# Design review of a minibinder against Fumarase D

The target is Fumarase D from Rouxiella, possibly a single domain of it.

Target sequence: MSYEEPNALYAEACKLIGDTAFHFAVMGKETNKSEIADFLKSTLREKKESQQSVEKSLLYAIKLLEESFDNESKESKSAFEDKACQKK

Starting binder sequence: SLEVVPLWLYVEPESAEEKIRWIERKLAELDPDDEEAEFLRRLRRIIRREARKPPRLIEVKIIRPKRGG

Predicted complex (target, then binder):
Amino acid sequence: MSYEEPNALYAEACKLIGDTAFHFAVMGKETNKSEIADFLKSTLREKKESQQSVEKSLLYAIKLLEESFDNESKESKSAFEDKACQKK
Amino acid sequence: SLEVVPLWLYVEPESAEEKIRWIERKLAELDPDDEEAEFLRRLRRIIRREARKPPRLIEVKIIRPKRGG
């Protein structure tokens, strides 16, 4: 019963990340993941300071972004320039 | 000047039309030759592509003008 893993939690976190990034992009703001993470961390900080409940999806979204920081150098070797290789 | 930036996307089919309308409103405010307009047209293309798939978080590399002014 209590061990049901909420796919909805991951989906909510992904939606939060994507919607934030989309809004930043359309507003002409920096869209890099550190800017998105900083915004979400500010939201988290405000909720803690106001003693409001913190949605698990917000925590998970921050975690997902921070994990991508850790993997960034690995991915830049192979995935980034698929187009450039194809151009040759 | 231009740069290649990472952009995280999560496109739900139900909300893709709203995102496209938002982009089209911004495009109407820009000269068609503006580098920002080209960025938005590329973003719209990606959203249309992803709307045909189950939603998932993806990271794309997209060309956009560096922040000026």

All structures and outcomes here are model predictions, and experiments might show something different.

## Tyrosine in place of Trp8, asparagine in place of Glu59, arginine in place of Lys61

This variant is about level by the score with the starting binder, which remains the template. Tyr8 keeps the tryptophan's contacts with target Ile17 and Lys33 and trades Ser68 for Leu65, so a smaller ring seems adequate. Binder positions 59 and 61 have no lasting contact before or after.

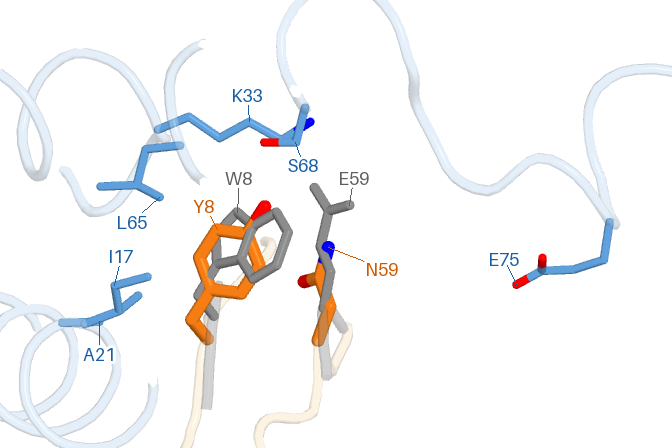
Tyrosine in place of Trp8 and asparagine in place of Glu59, old side chains gray and new orange, with target residues including Ile17 and Lys33 in blue. Dashes in these pictures mark polar contacts in a single prediction; the text follows the consensus of the predictions, so the two can differ.

## Isoleucine in place of Leu7, tyrosine in place of Lys26, isoleucine in place of Arg67

The variant is superior by the score and becomes the template. On the binder's first strand, Ile7 keeps target Thr31 and exchanges Ala21 for Ala25. Tyr26 rests on target Val26 as the lysine did, now joined by binder Leu40. Where Arg67 only grazed target Gly28, Ile67 lies along Gly28, Lys29 and Glu30. The broader packing may explain the gain, though no mutation is tested alone.

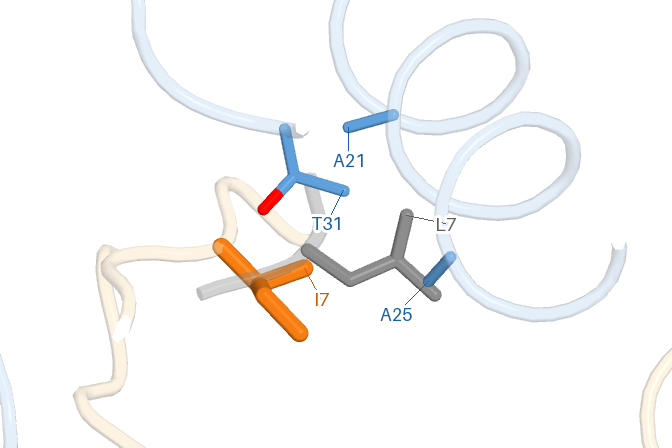
Isoleucine in place of Leu7, with target Ala21, Ala25 and Thr31.

## Lysine in place of Glu36, tryptophan in place of Leu40, glutamate in place of Arg45

These second-helix mutations leave the score essentially unchanged, and the template stays. Trp40 covers target Phe22 and Ala25 as well as Val26, while the other two make no stable contact. The binder shifts, however, and its Tyr26 and Ile47 lose their packing, perhaps offsetting the larger ring.

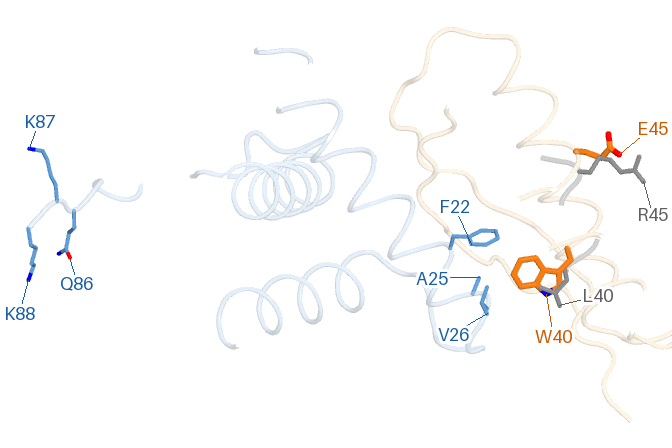
Tryptophan in place of Leu40 and glutamate in place of Arg45, with target Phe22, Ala25 and Val26.

## Proline in place of Glu36, arginine in place of Ile46, aspartate in place of Arg49

By the score, this variant is inferior to the template. None of these positions holds the target before or after, yet the binder moves and its Arg64 loses a hydrogen bond to the backbone of target Ala25. The cost is probably indirect, perhaps through a disturbed second helix.

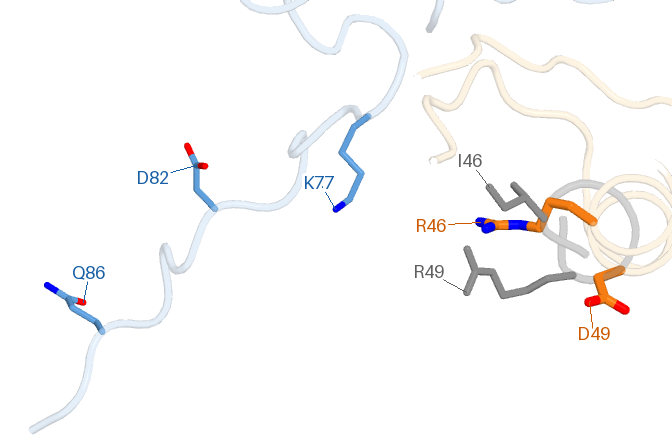
Aspartate in place of Arg49 and arginine in place of Ile46, with target Lys77, Asp82 and Gln86.

## Lysine in place of Arg42, valine in place of Leu43, arginine in place of Glu59

The result is far inferior by the score, and the binder cannot be placed reliably. Of the replaced residues, only Leu43 had a steady contact, with target Phe22. Valine may be too short to reach that ring.

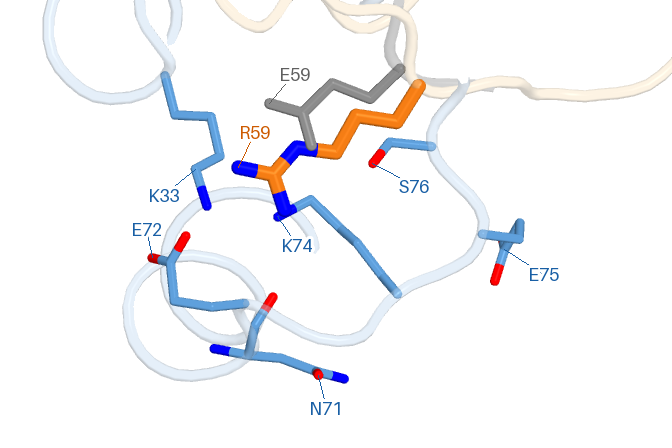
Arginine in place of Glu59, overlaid on the template's pose, with target Lys33, Glu72 and Glu75.

## Tryptophan in place of Lys19, tyrosine in place of Arg45, histidine in place of Ile63

This combination is inferior by the score. On the binder's first helix, Lys19 formed a salt bridge with target Asp19 and leaned on Phe22. In a shifted pose, Trp19 touches both, plus Gly18, but cannot pair with the charge, a likely cost. The other two positions stay out of the interface.

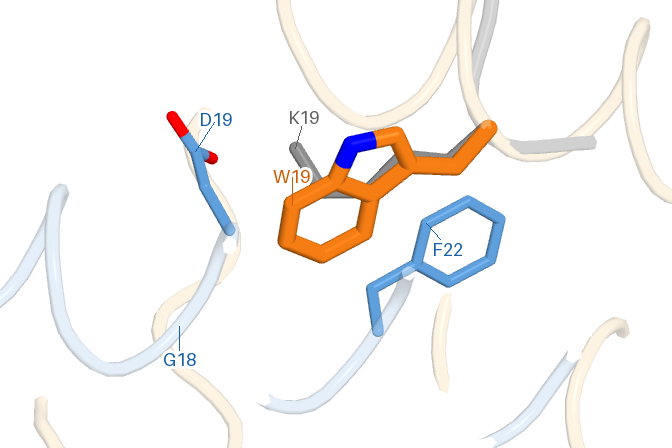
Tryptophan in place of Lys19, with target Gly18, Asp19 and Phe22.

## Alanine in place of Val5, leucine in place of Lys19, methionine in place of Leu40

The variant is greatly inferior by the score and has no dependable pose. In the template, Val5 skims target Thr31 and Leu40 meets target Val26. Leucine at position 19 cannot form the salt bridge with target Asp19, making it a plausible cause.

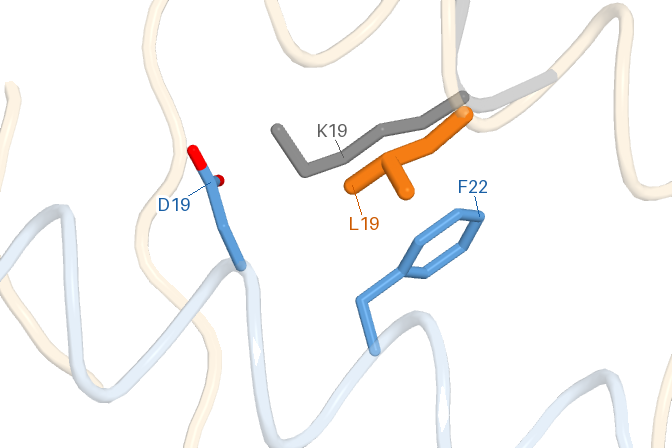
Leucine in place of Lys19, overlaid on the template's pose, with target Asp19 and Phe22.

## Alanine in place of Pro6, glutamine in place of Lys53, leucine in place of Arg56

By the score this set is far inferior, with its docking uncertain. Binder Pro6 made a backbone hydrogen bond to target Thr31, whereas the two loop residues had no regular partner. Alanine could make the same bond, so proline's rigidity may be what matters.

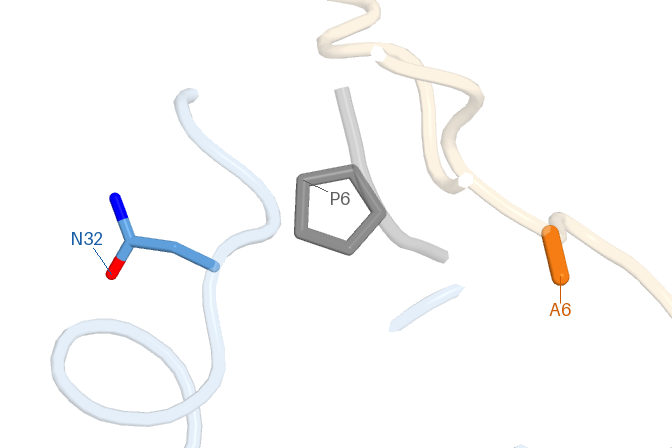
Alanine in place of Pro6, overlaid on the template's pose, with target Asn32.

## Methionine in place of Trp8, glutamine in place of Glu12, arginine in place of Trp22

Superior by the score, this variant becomes the template. The binder resettles, with Met8 against target Ile17 where Trp8 lay against target Lys33. Gln12 still touches target Lys15 but gives up the salt bridge. Binder Arg22 keeps the contact with target Phe22 and adds a hydrogen bond to His23. Either that bond or methionine's flexible nonpolar packing could contribute.

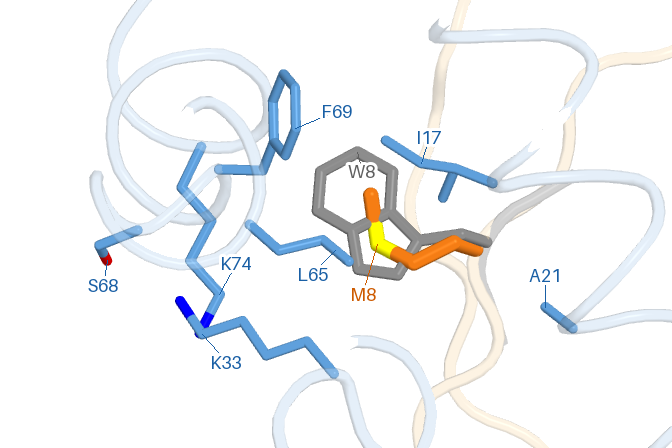
Methionine in place of Trp8, with target Ile17, Ala21 and Lys33.

## Leucine in place of Ile7, isoleucine in place of Arg64, leucine in place of Ile67

Against the new template, the variant is far inferior by the score. Leu7 keeps target Thr31 and adds Ala21, but Ile64 loses arginine's hydrogen bonds to the target backbone at Ala25 and Lys29, and Leu67 leaves target residues 28 to 30. Releasing this stretch probably outweighs a new salt bridge between binder Glu59 and target Lys33 in the altered pose.

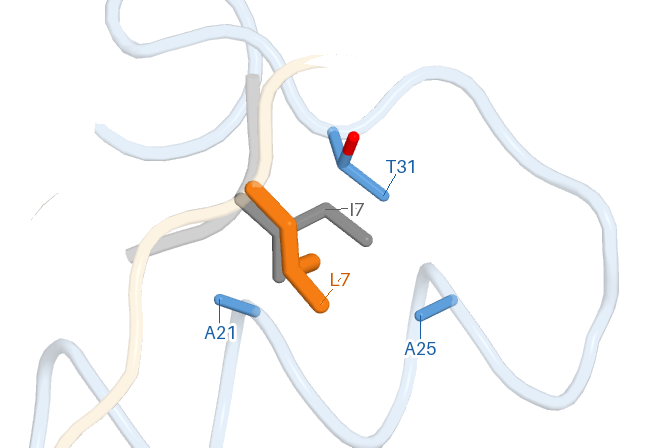
Leucine in place of Ile7, with target Ala21, Ala25 and Thr31.

## Glutamate in place of Tyr10, methionine in place of Phe39, arginine in place of Leu57

These mutations make the design much inferior by the score, with no trustworthy placement. Binder Tyr10 covered target Cys14 and Lys15, binder Leu57 covered Cys14 and Ile17, and binder Phe39 met Ala25. Two new charges probably suit the largely nonpolar patch around Cys14 poorly.

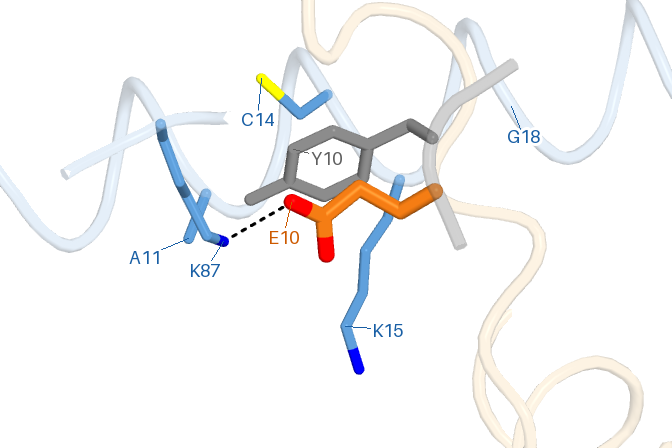
Glutamate in place of Tyr10, with target Ala11, Cys14 and Lys15.

## Glutamine in place of Tyr10, valine in place of Lys19, isoleucine in place of Leu40

This variant is also far inferior by the score, its pose unresolved. It removes the ring over target Cys14 and the charge facing Asp19, and reshapes the side chain beside Val26. Any of these could be responsible.

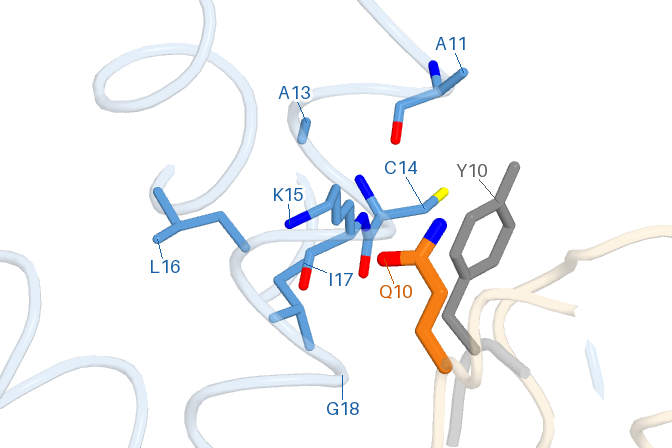
Glutamine in place of Tyr10, overlaid on the template's pose, with target Cys14 and Lys15.

## Lysine in place of Tyr26, phenylalanine in place of Leu40, phenylalanine in place of Leu43

The design is superior by the score, and all three mutations enter the template. Phe40 retains target Val26, Phe43 retains target Phe22, and both now reach Ala25. Lys26 only brushes target Val26, where tyrosine packed. Binder Phe39 leaves target Ala25, and the hydrogen bonds to target His23 and Lys29 disappear. Wider aromatic coverage of the target helix appears to more than repay these losses.

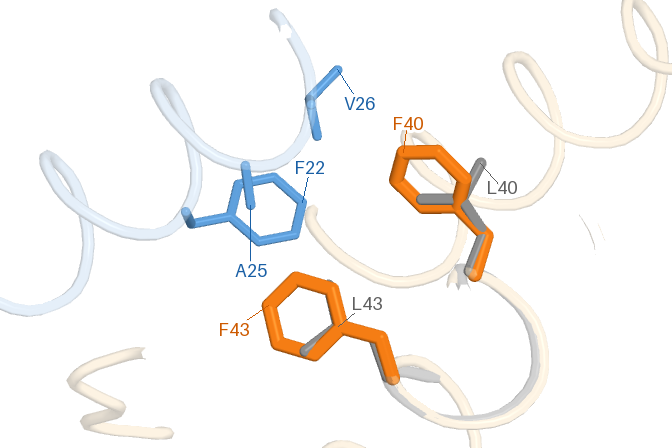
Phenylalanine in place of Leu40 and Leu43, the old binder overlaid on the new pose, with target Phe22, Ala25 and Val26.

## Methionine in place of Leu2, leucine in place of Ile7, proline in place of Glu59

By the score the variant is greatly inferior, and no clear pose emerges. Leu2 had no stable contact, Ile7 sat on target Thr31, and Glu59 lay near the like-charged target Glu72. Proline removes that repulsion but may disrupt the binder's second strand, and leucine at position 7 could also contribute.

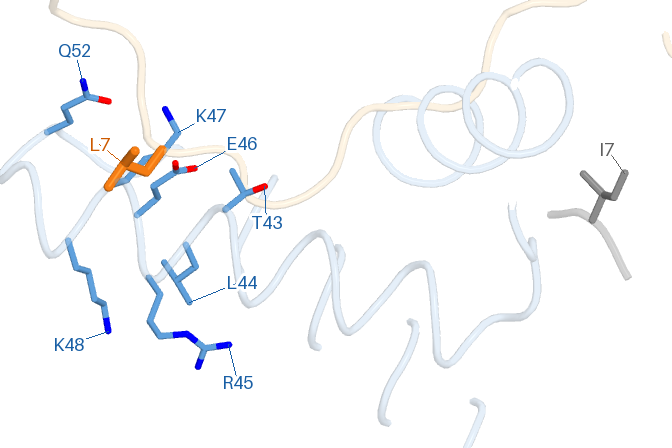
Leucine in place of Ile7, overlaid on the template's pose, with target residues including Thr43 to Lys48.

## Glutamate in place of Met8, alanine in place of Glu59, glutamate in place of Lys61

The outcome is far inferior by the score, without a reliable pose. Met8 lay against target Ile17 and Lys33, and burying a carboxylate beside isoleucine is probably costly. Lys61 had no lasting contact, and any relief from removing the charge near target Glu72 does not rescue the variant.

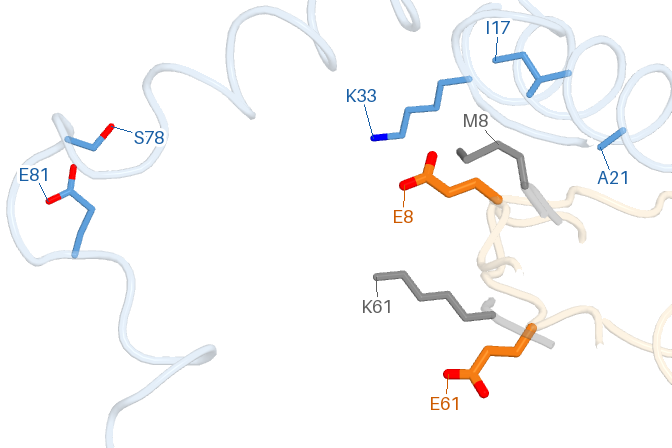
Glutamate in place of Met8 and Lys61, with target Ile17, Ala21 and Lys33.

## Aspartate in place of Val5, tryptophan in place of Ile7, arginine in place of Lys26

This set is much inferior by the score and leaves the binder's position in doubt. Val5 and Lys26 made only glancing contacts, while Ile7 fitted against target Thr31. A bulky ring and a nearby charge may unsettle the binder's first strand.

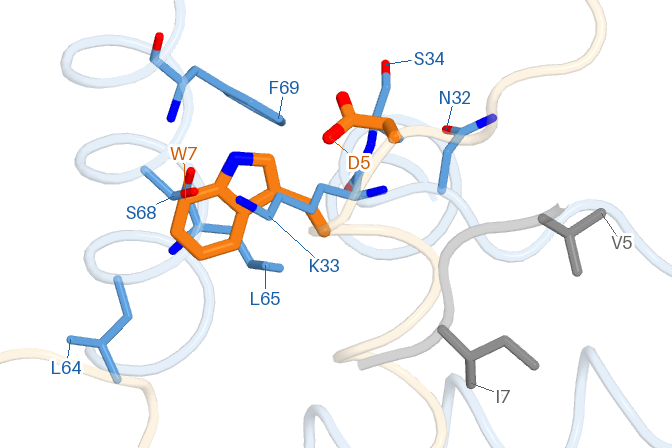
Tryptophan in place of Ile7 and aspartate in place of Val5, overlaid on the template's pose, with target Asn32, Lys33 and Leu65.

## Phenylalanine in place of Ile7, tyrosine in place of Gln12, tryptophan in place of Lys19

Far inferior by the score, the variant has no convincing pose. Gln12 scarcely reached target Lys15, so crowding at target Thr31 and loss of the charge facing Asp19 are the likelier explanations.

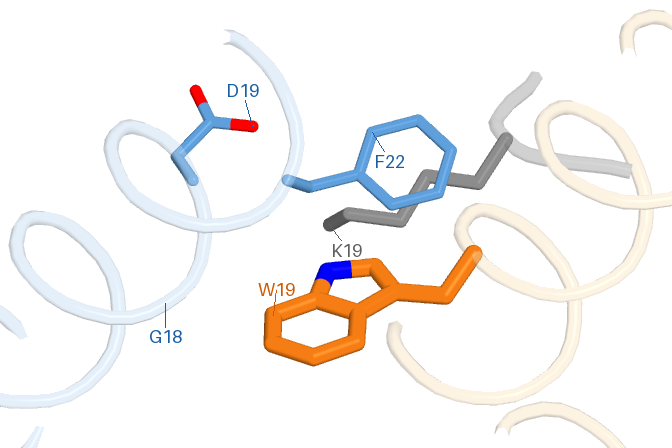
Tryptophan in place of Lys19, with target Gly18, Asp19 and Phe22.

## The resulting design and what the predictions favor

The best design is the template that introduces Phe40 and Phe43. It is far superior to the starting binder by the score and has a confidently predicted interface. It also carries Ile7, Met8, Gln12, Arg22 and Ile67, with position 26 back to lysine.

Final binder sequence: SLEVVPIMLYVQPESAEEKIRRIERKLAELDPDDEEAEFFRRFRRIIRREARKPPRLIEVKIIRPKIGG

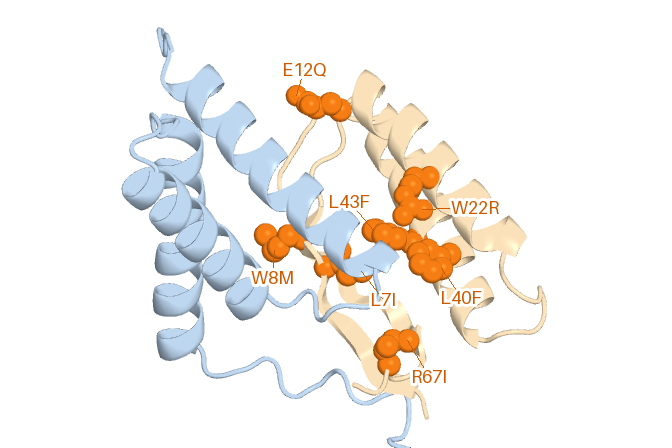
The final complex, with the target pale blue, the binder pale orange and side chains that differ from the start as orange spheres.

Because the mutations come in groups, preferences at single positions are inferences. The predictions favor broad nonpolar cover over target Phe22, Ala25 and Val26, supplied by binder Phe40 and Phe43 with Ile23, Ile47 and the long side chain of Arg22. They also favor lysine at binder position 19, opposite target Asp19, since every variant replacing it is inferior.

Around target Cys14 and Ile17, they favor uncharged, largely hydrophobic side chains such as binder Met8, Tyr10 and Leu57. At target Thr31 they favor binder Pro6 and Ile7, and at binder position 64 an arginine that can donate a hydrogen bond to the backbone of target Ala25.

The predictions disfavor binders with charges at positions 8, 10 or 57, aromatic rings at 7, a shorter side chain at 43, or new prolines in the second helix or strand.